# Redesigning a minibinder for a blue copper domain

A surface made largely of β-strands poses two chemical problems at once. Its exposed backbone groups need hydrogen-bond partners to replace the water they give up, while its side chains, here a mix of greasy, polar and charged, need compatible neighbours.

The target is a blue (type 1) copper domain-containing protein from a Solirubrobacterales bacterium, and the binder has 66 residues. All structures here are computed, and every verdict on binding comes from those models, not from measurement.

Target sequence: MAGKDNVEVLAMFPSTLHVKTGTTVSFAMSPLTGETHTATFGPAGYLKPLADSFNGPIPSPTAIYPSSPPGTPLTLNPASHGNGFANTGALDEDVTTPLPPGAKITFTKPGTYHYQCLIHPFMRGTVVVTG

Starting binder: VSDDPTVVAVMLDAAEEALRVVLDAAFRLVTGEPPEAIEVRGNVVTVTRRGRRYRYEITRRPRRRR

Here is the predicted structure of the unmutated complex.
């Protein structure tokens, strides 16, 4: 039968993650996905054009690439990038792609940090940092 | 770094026919243990581990091209 919809769970798990200040969170891909995702933090006005760039012929490099160079720890607090922006970049579980299967972010100040996939904006989560 | 344990968040992408396999892997990554039960009722998936319940919705989306 042609044209069957994708029927899947798409989620950030856990949907709300509670951690202490200074915690490093590892953002990992679930297995068996054929999809690329990002975990991207920042104000909605800043993220929207980045997410929208996936609808055009060339996605924004800011949306695709991580906020820090490979091997450099990514940290997050409200002053990051001047506006709270941090991006894992494109992640893919498929070892045949050049994309990493995960990324780590260290949260350095208390706060509520909302994030989303830029490719699948419905896919949202929250990291609550206390202590 | 810190002596805090590494905490995992998963970008969960589980096709309906692979829910058990994907949820087992995701819960092992996040909690260290697989779920005890996975129940599907309509579009809601309820996952139980150590008396806690996690709820997810199955989404129906047009097939992606990218």
């Amino acid at each position: 039968m042609a044209g069957k919809d994708n029927v899947e769970v798409l989620a950030m798990f856990p949907s709300t993650l509670h951690v202490k200040t200074g915690t490093t969170v590892s953002f990992a891909m679930s297995p068996l996905t054929g999809e690329t995702h990002t975990a991207t933090f920042g104000p909605a006005g800043y993220l929207k054009p980045l997410a929208d760039s996936f609808n055009g012929p060339i996605p924004s490099p800011t949306a695709i690439y991580p906020s820090s160079p490979p091997g450099t720890p990514l940290t997050l607090n409200p002053a990051s990038h001047g506006n709270g922006f941090a991006n894992t970049g494109a992640l893919d579980e498929d070892v045949t792609t050049p994309l990493p299967p995960g990324a780590k972010i260290t949260f350095t100040k208390p706060g509520t940090y909302h994030y989303q996939c830029l490719i699948h904006p419905f896919m949202r989560g929250t990291v609550v940092v206390t202590g | 770094v810190s002596d805090d344990p590494t905490v995992v968040a998963v970008m969960l992408d589980a096709a309906e026919e692979a829910l058990r396999v994907v949820l087992d892997a995701a819960f092992r990554l996040v909690t260290g243990e697989p779920p005890e039960a996975i129940e599907v009722r309509g579009n809601v998936v309820t996952v139980t581990r150590r008396g806690r319940r996690y709820r997810y919705e199955i989404t129906r989306r047009p097939r992606r091209r990218r």

At the outset, the binder's first strand forms backbone hydrogen bonds with two stretches of the target, Val9 to Phe13 and Thr24 to Ser30. Its helix and fourth strand add side-chain contacts. Each round is compared with the template, meaning the best design so far.

## Round 1: Phe27→Val

After Phe27→Val, the binder is predicted to match the template's affinity. This helix position rests against the target's Phe13, and the smaller valine still reaches it, so an aromatic ring seems unnecessary here. The template keeps Phe27.

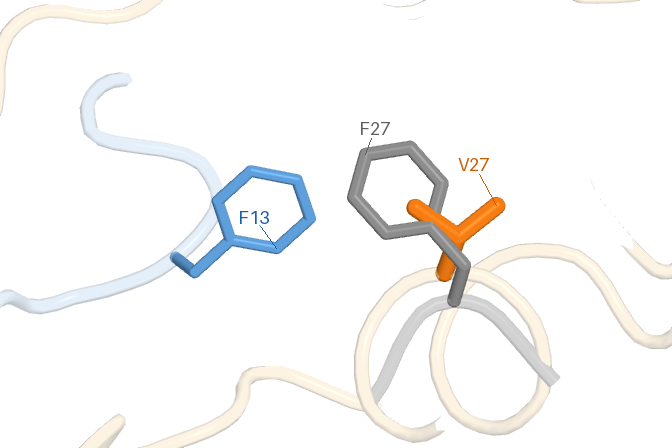
Phe27→Val beside the target's Phe13, with the old side chain in gray, the new one in orange and target residues in blue. In every panel, a dashed line is a polar contact in that particular model; the discussion ignores those that don't recur across predictions.

## Round 2: Leu12→Ile

The predicted affinity of the Leu12→Ile variant comes out ahead. In the binder's first strand, leucine lies against the target's Val9 and Ala11. Isoleucine keeps the Ala11 contact and its backbone hydrogen bond, but trades Val9 for Phe13. Side chains that branch at the β-carbon suit strands, which may add to the benefit. Ile12 joins the template.

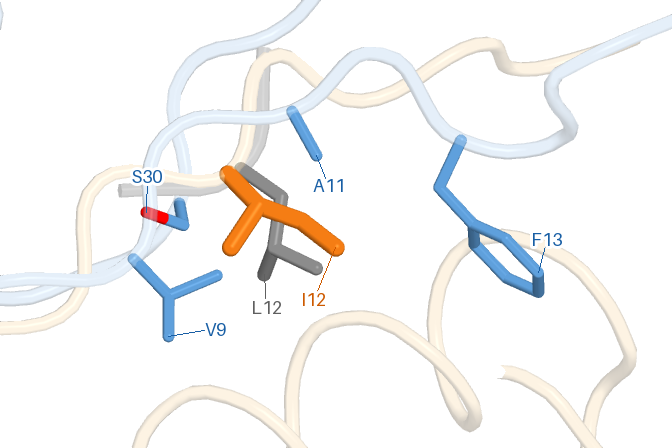
Leu12→Ile with the target's Val9, Ala11, Phe13 and Ser30.

## Round 3: Asp13→Phe

Upon Asp13→Phe, the complex is expected to form less readily. The binder's aspartate sits near a like charge, the target's Glu8, but it also hydrogen-bonds to His37 and the Glu35 backbone. Phenylalanine can make neither bond and touches only Glu8 as the pose shifts. The polar contacts appear to be worth more than relief from the repulsion, and Asp13 stays.

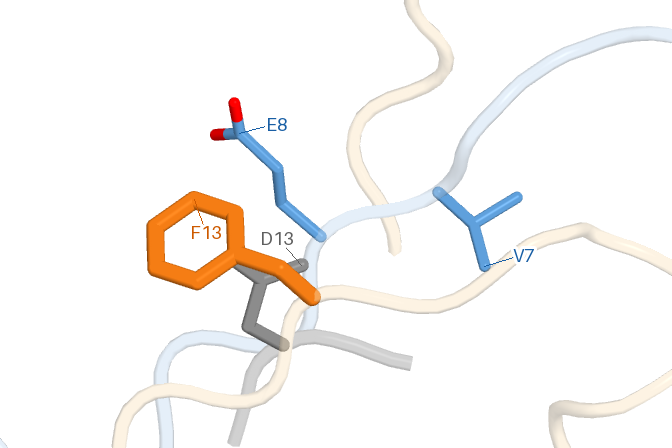
Asp13→Phe near the target's Val7 and Glu8, with the old binder laid onto the new pose.

## Round 4: Arg65→Tyr

Arg65→Tyr improves predicted binding. Neither residue, in the binder's arginine-rich tail, holds a lasting contact with the target. Elsewhere, the binder's Ile58 meets the target's Glu8, while its Arg66 loses salt bridges to the target's Asp92 and Asp94. These changes offer no clear explanation for the gain. Tyr65 is carried forward.

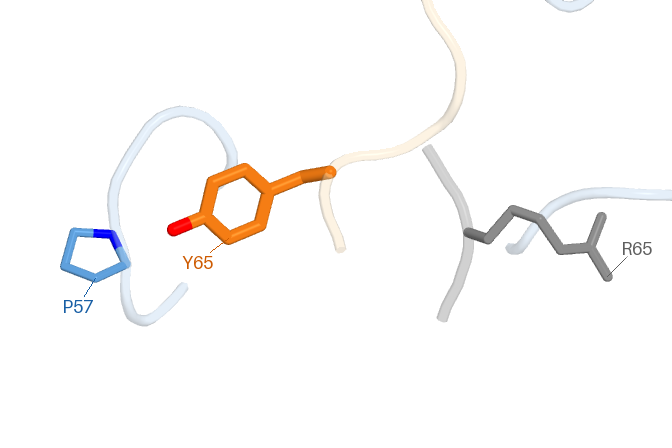
Arg65→Tyr near the target's Pro57, with the old binder laid onto the new pose.

## Round 5: Thr6→Asn

After Thr6→Asn, the model gives the same affinity as the template, or close to it. One small polar residue replaces another in the loop before the binder's first strand, and neither engages the target steadily. Thr6 stays in the template.

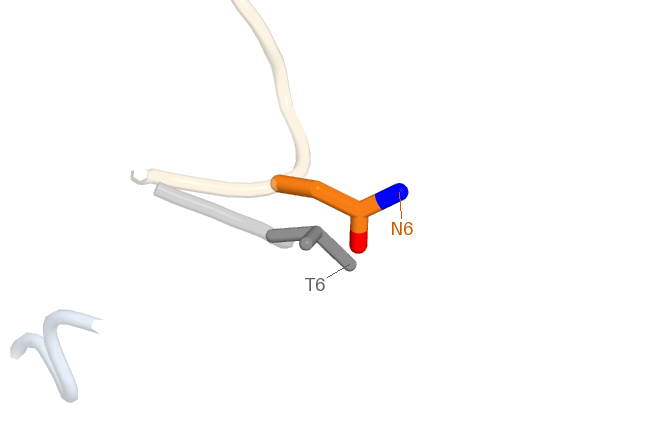
Thr6→Asn, with no target residue close enough to be drawn.

## Round 6: Val8→Arg + Tyr56→Asn + Tyr65→Arg

The computed affinity of the Val8→Arg + Tyr56→Asn + Tyr65→Arg variant falls far behind. No reliable pose emerges, so only the old contacts can be read. The binder's Val8 grazes the target's Pro14, Ser26 and Ala28, and its Tyr56 covers the target's Val9 and Ala11. Making both positions polar could be costly, and the third replacement undoes round 4, but this round cannot divide the blame. None is kept.

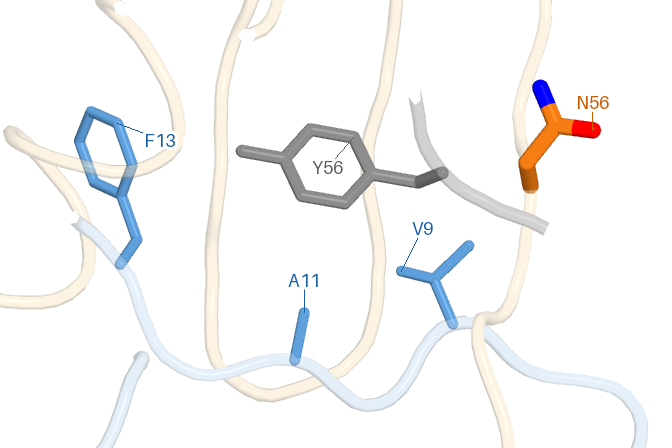
Tyr56→Asn with the target's Val9, Ala11 and Phe13, the variant laid onto the earlier pose.

## Round 7: Val10→Ala + Ala14→Val + Val40→Leu

Upon Val10→Ala + Ala14→Val + Val40→Leu, the complex is predicted to form far less readily, and the model cannot place the binder with confidence. In the template, Val10 and Ala14 make backbone hydrogen bonds to the target's Phe13 and Val9 respectively, while Val40, in the second strand, has no stable target contact. Changing side-chain sizes might disturb either the strand pairing or the binder's own packing. The template stands.

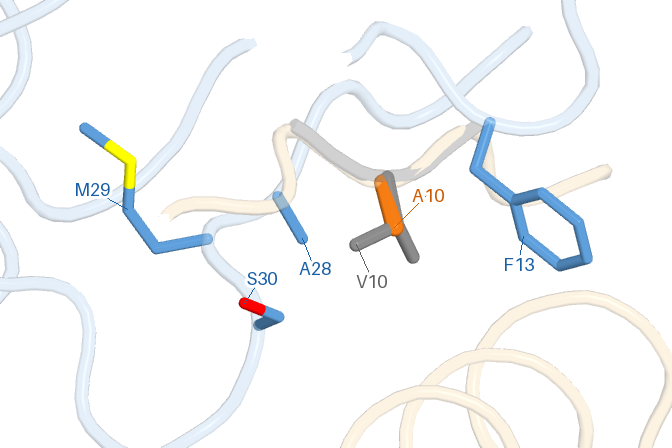
Val10→Ala with the target's Phe13, Ala28, Met29 and Ser30.

## Round 8: Ile12→Leu + Val30→Asp + Glu57→Thr

Ile12→Leu + Val30→Asp + Glu57→Thr sharply weakens predicted binding and leaves no dependable pose. The first replacement reverses round 2. The second puts a charge on a helix position that rests on the target's nonpolar Phe13 and Pro14, and the third alters a fourth-strand residue that only skims the target. Burying aspartate is a plausible cause, though it is not tested alone. All three are dropped.

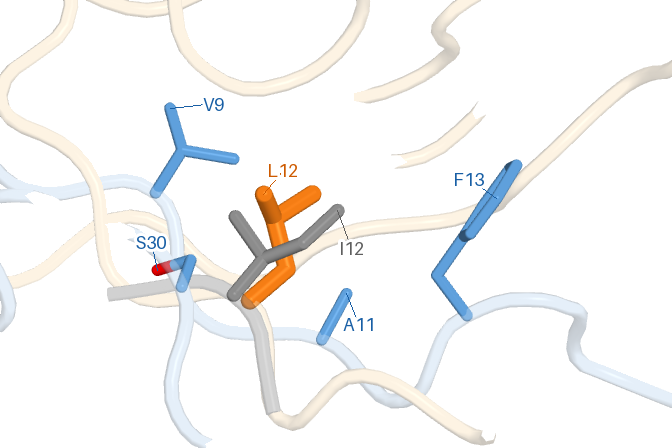
Ile12→Leu with the target's Val9, Ala11, Phe13 and Ser30.

## Round 9: Val7→Pro

After Val7→Pro, the binder is expected to be on a par with the template. Proline lacks a backbone NH and often disrupts strands, but here, at the start of the first strand, the backbone hydrogen bond to the target's Ser26 survives. The ring keeps valine's contacts with the target's Leu17 and Thr23 and adds Val19. The template retains Val7.

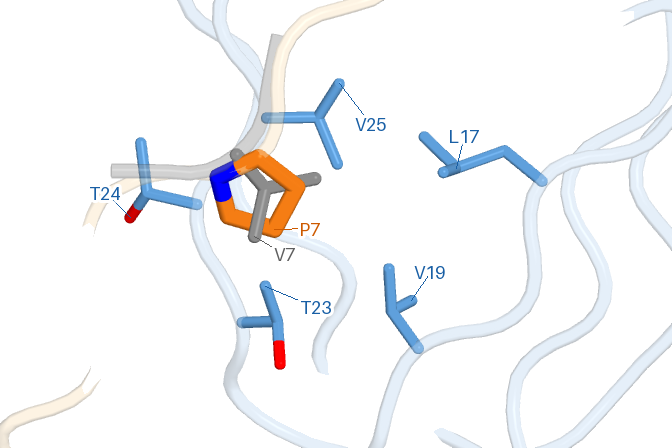
Val7→Pro among the target's Leu17, Val19, Thr23, Thr24 and Val25.

## Round 10: Thr6→Asn + Ala18→Leu + Tyr56→Arg

The modelled affinity of the Thr6→Asn + Ala18→Leu + Tyr56→Arg variant comes out ahead. The pose shifts, and the clearest local change is at binder position 56. Tyrosine lies on the target's Val9 and Ala11, whereas arginine stretches over Ala11, Phe13 and Ser15 and hydrogen-bonds to the backbone of Met12 and Arg124. Its hydrocarbon stem and hydrogen-donating tip suit such a mixed surface.

The binder's Asn6 still has no steady partner, and Leu18, like the alanine before it, only brushes the target's Leu32. Arg56 is an appealing explanation, but no variant isolates it. All three enter the template.

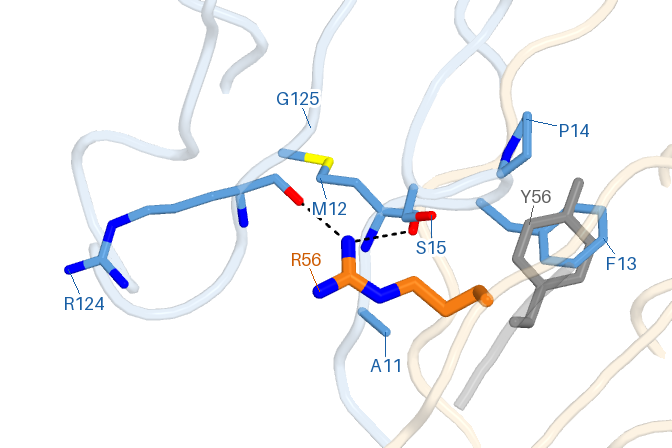
Tyr56→Arg with the target's Ala11, Met12, Phe13, Ser15 and Arg124, the old binder laid onto the new pose.

## Round 11: Val8→Arg

Upon Val8→Arg alone, the complex is computed to form far less readily, with no trustworthy pose. The binder's valine makes only glancing contact with target residues including Phe13, Leu17 and Val25. A long, charged side chain may not fit these mostly nonpolar surroundings. This replacement could also be enough to account for round 6, although the template has since changed. Val8 stays.

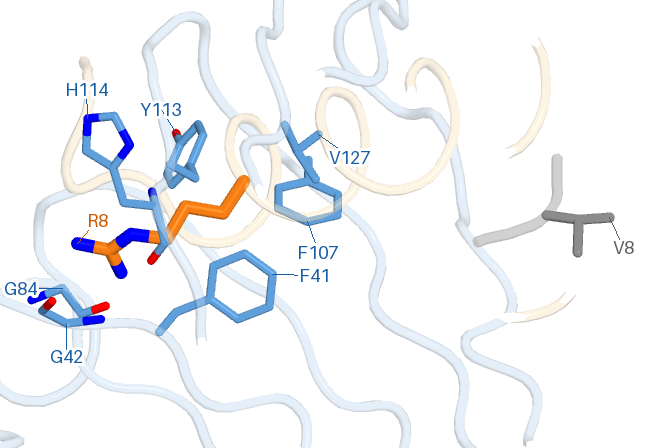
Val8→Arg with the target's Phe41, Phe107, Tyr113 and Val127, the variant laid onto the earlier pose.

## Round 12: Leu23→Ile

Leu23→Ile greatly weakens predicted binding. Leucine reaches from the binder's helix to the target's Phe13, and isoleucine loses that contact. The swap that helps in a strand in round 2 may be costly here because β-branching suits helices less well and moves bulk toward the backbone. Leu23 is retained.

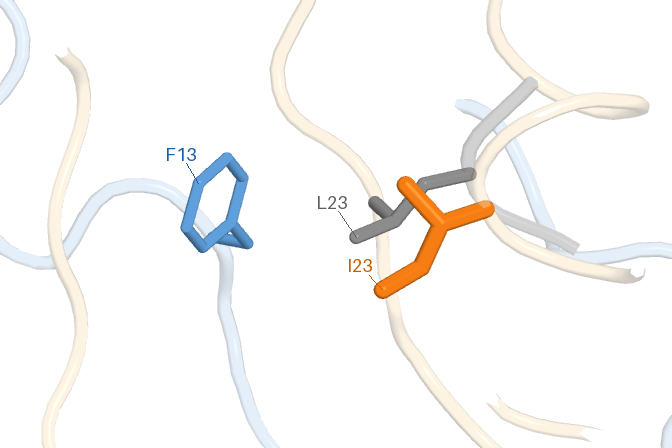
Leu23→Ile beside the target's Phe13.

## Round 13: Leu19→Glu

After Leu19→Glu, the binder shows a large predicted loss in affinity. This helix leucine has no persistent target contact in the template, and glutamate just grazes the target's Val9. The binder's Ile12 loses its own contact with Val9, and its Asp13 loses a hydrogen bond to the target's Thr33. Leu19, which stays, may act indirectly by supporting that strand.

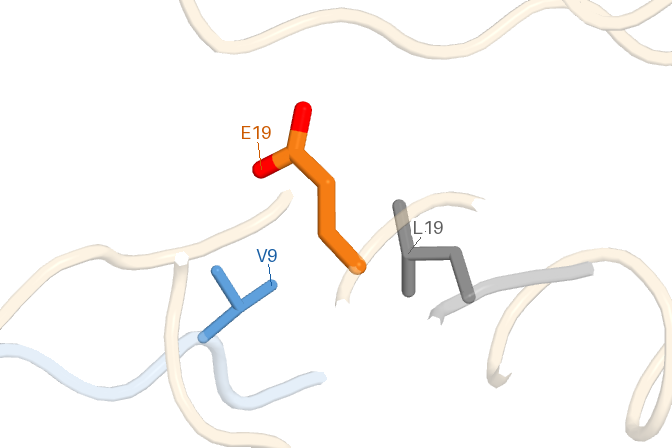
Leu19→Glu beside the target's Val9.

## Round 14: Glu17→Met + Ala26→Glu + Pro62→Arg

The predicted affinity of the Glu17→Met + Ala26→Glu + Pro62→Arg variant comes out behind. On the binder's helix, Met17 removes a like-charge encounter with the target's Asp5, but Glu26 brings a charge against the target's Phe13 and Pro14, where alanine only skimmed Pro31. Tail position 62 makes faint contact before and after. The pose shifts, and the binder's Val7 leaves the target's Leu17, Thr23 and Val25. The loss cannot be assigned to one replacement, and none is kept.

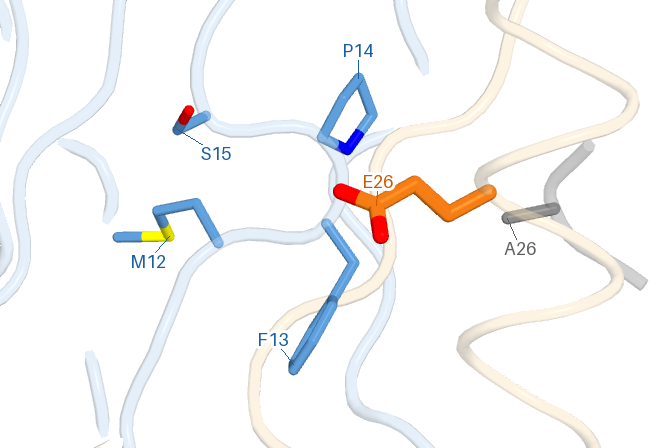
Ala26→Glu with the target's Met12, Phe13, Pro14 and Ser15, the old binder laid onto the new pose.

## Round 15: Leu19→Pro

Upon Leu19→Pro, the complex is expected to form much less readily, and no convincing pose is found. With no steady target contact to lose, the likely cause lies within the binder: proline removes leucine's bulk and interrupts the helix's hydrogen bonding. The template is unchanged.

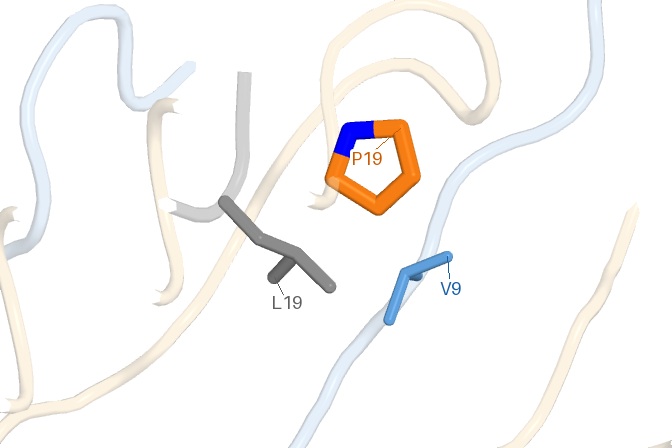
Leu19→Pro beside the target's Val9.

## Round 16: Leu19→Phe

Leu19→Phe severely weakens modelled binding. Phenylalanine gains a contact with the target's Val9, yet as in round 13, the binder's Ile12 loses Val9 and its Asp13 loses the bond to the target's Thr33. Since charged, helix-breaking and aromatic replacements all fare badly, leucine's particular shape probably matters as well as its greasiness. Leu19 stays.

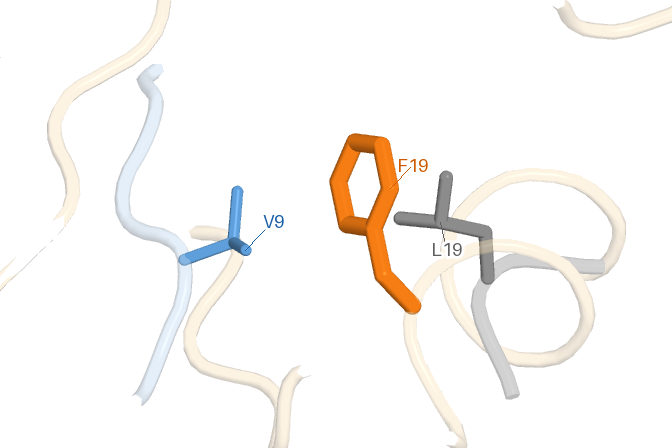
Leu19→Phe beside the target's Val9.

## The final design

The best design is the template from round 10, carrying Thr6→Asn + Leu12→Ile + Ala18→Leu + Tyr56→Arg + Arg65→Tyr. It is predicted to bind far better than the starting design, and its interface is modelled with confidence.

Final binder: VSDDPNVVAVMIDAAEELLRVVLDAAFRLVTGEPPEAIEVRGNVVTVTRRGRRYRREITRRPRRYR

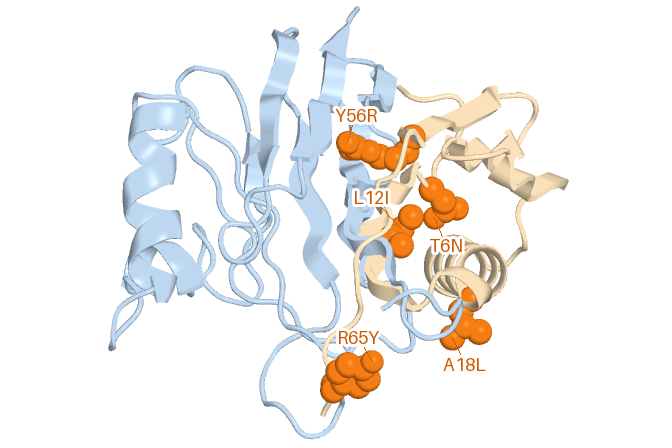
The final complex, with the target in pale blue, the binder in pale orange and side chains that differ from the start as orange spheres.

## What this target wants

The predictions favor a binder strand, positions 7 to 14, that pairs with the target's backbone on both sides. It carries compact nonpolar residues at 7 and 8, isoleucine over leucine at 12, and a Met11 that nestles among the target's Met12, Phe27, Met29 and Leu91. Position 13 needs a hydrogen-bonding side chain such as aspartate for the target's Thr33 and His37.

The target's Phe13 is the hydrophobic centre, surrounded by the binder's Ile12, Leu23, Phe27, Val45, Val47 and Tyr54. Arg56 adds packing and hydrogen bonds beside it, though its individual contribution is untested. Binder positions 6, 7 and 27 tolerate the alternatives tried, and Tyr65 is favored for reasons the contacts leave open.

The models argue against arginine at binder position 8, phenylalanine at 13 and isoleucine at 23, and, less certainly, against acids facing the target's Phe13 and Pro14. They also favor leaving the binder's Leu19 alone, even though it makes no steady contact with the target.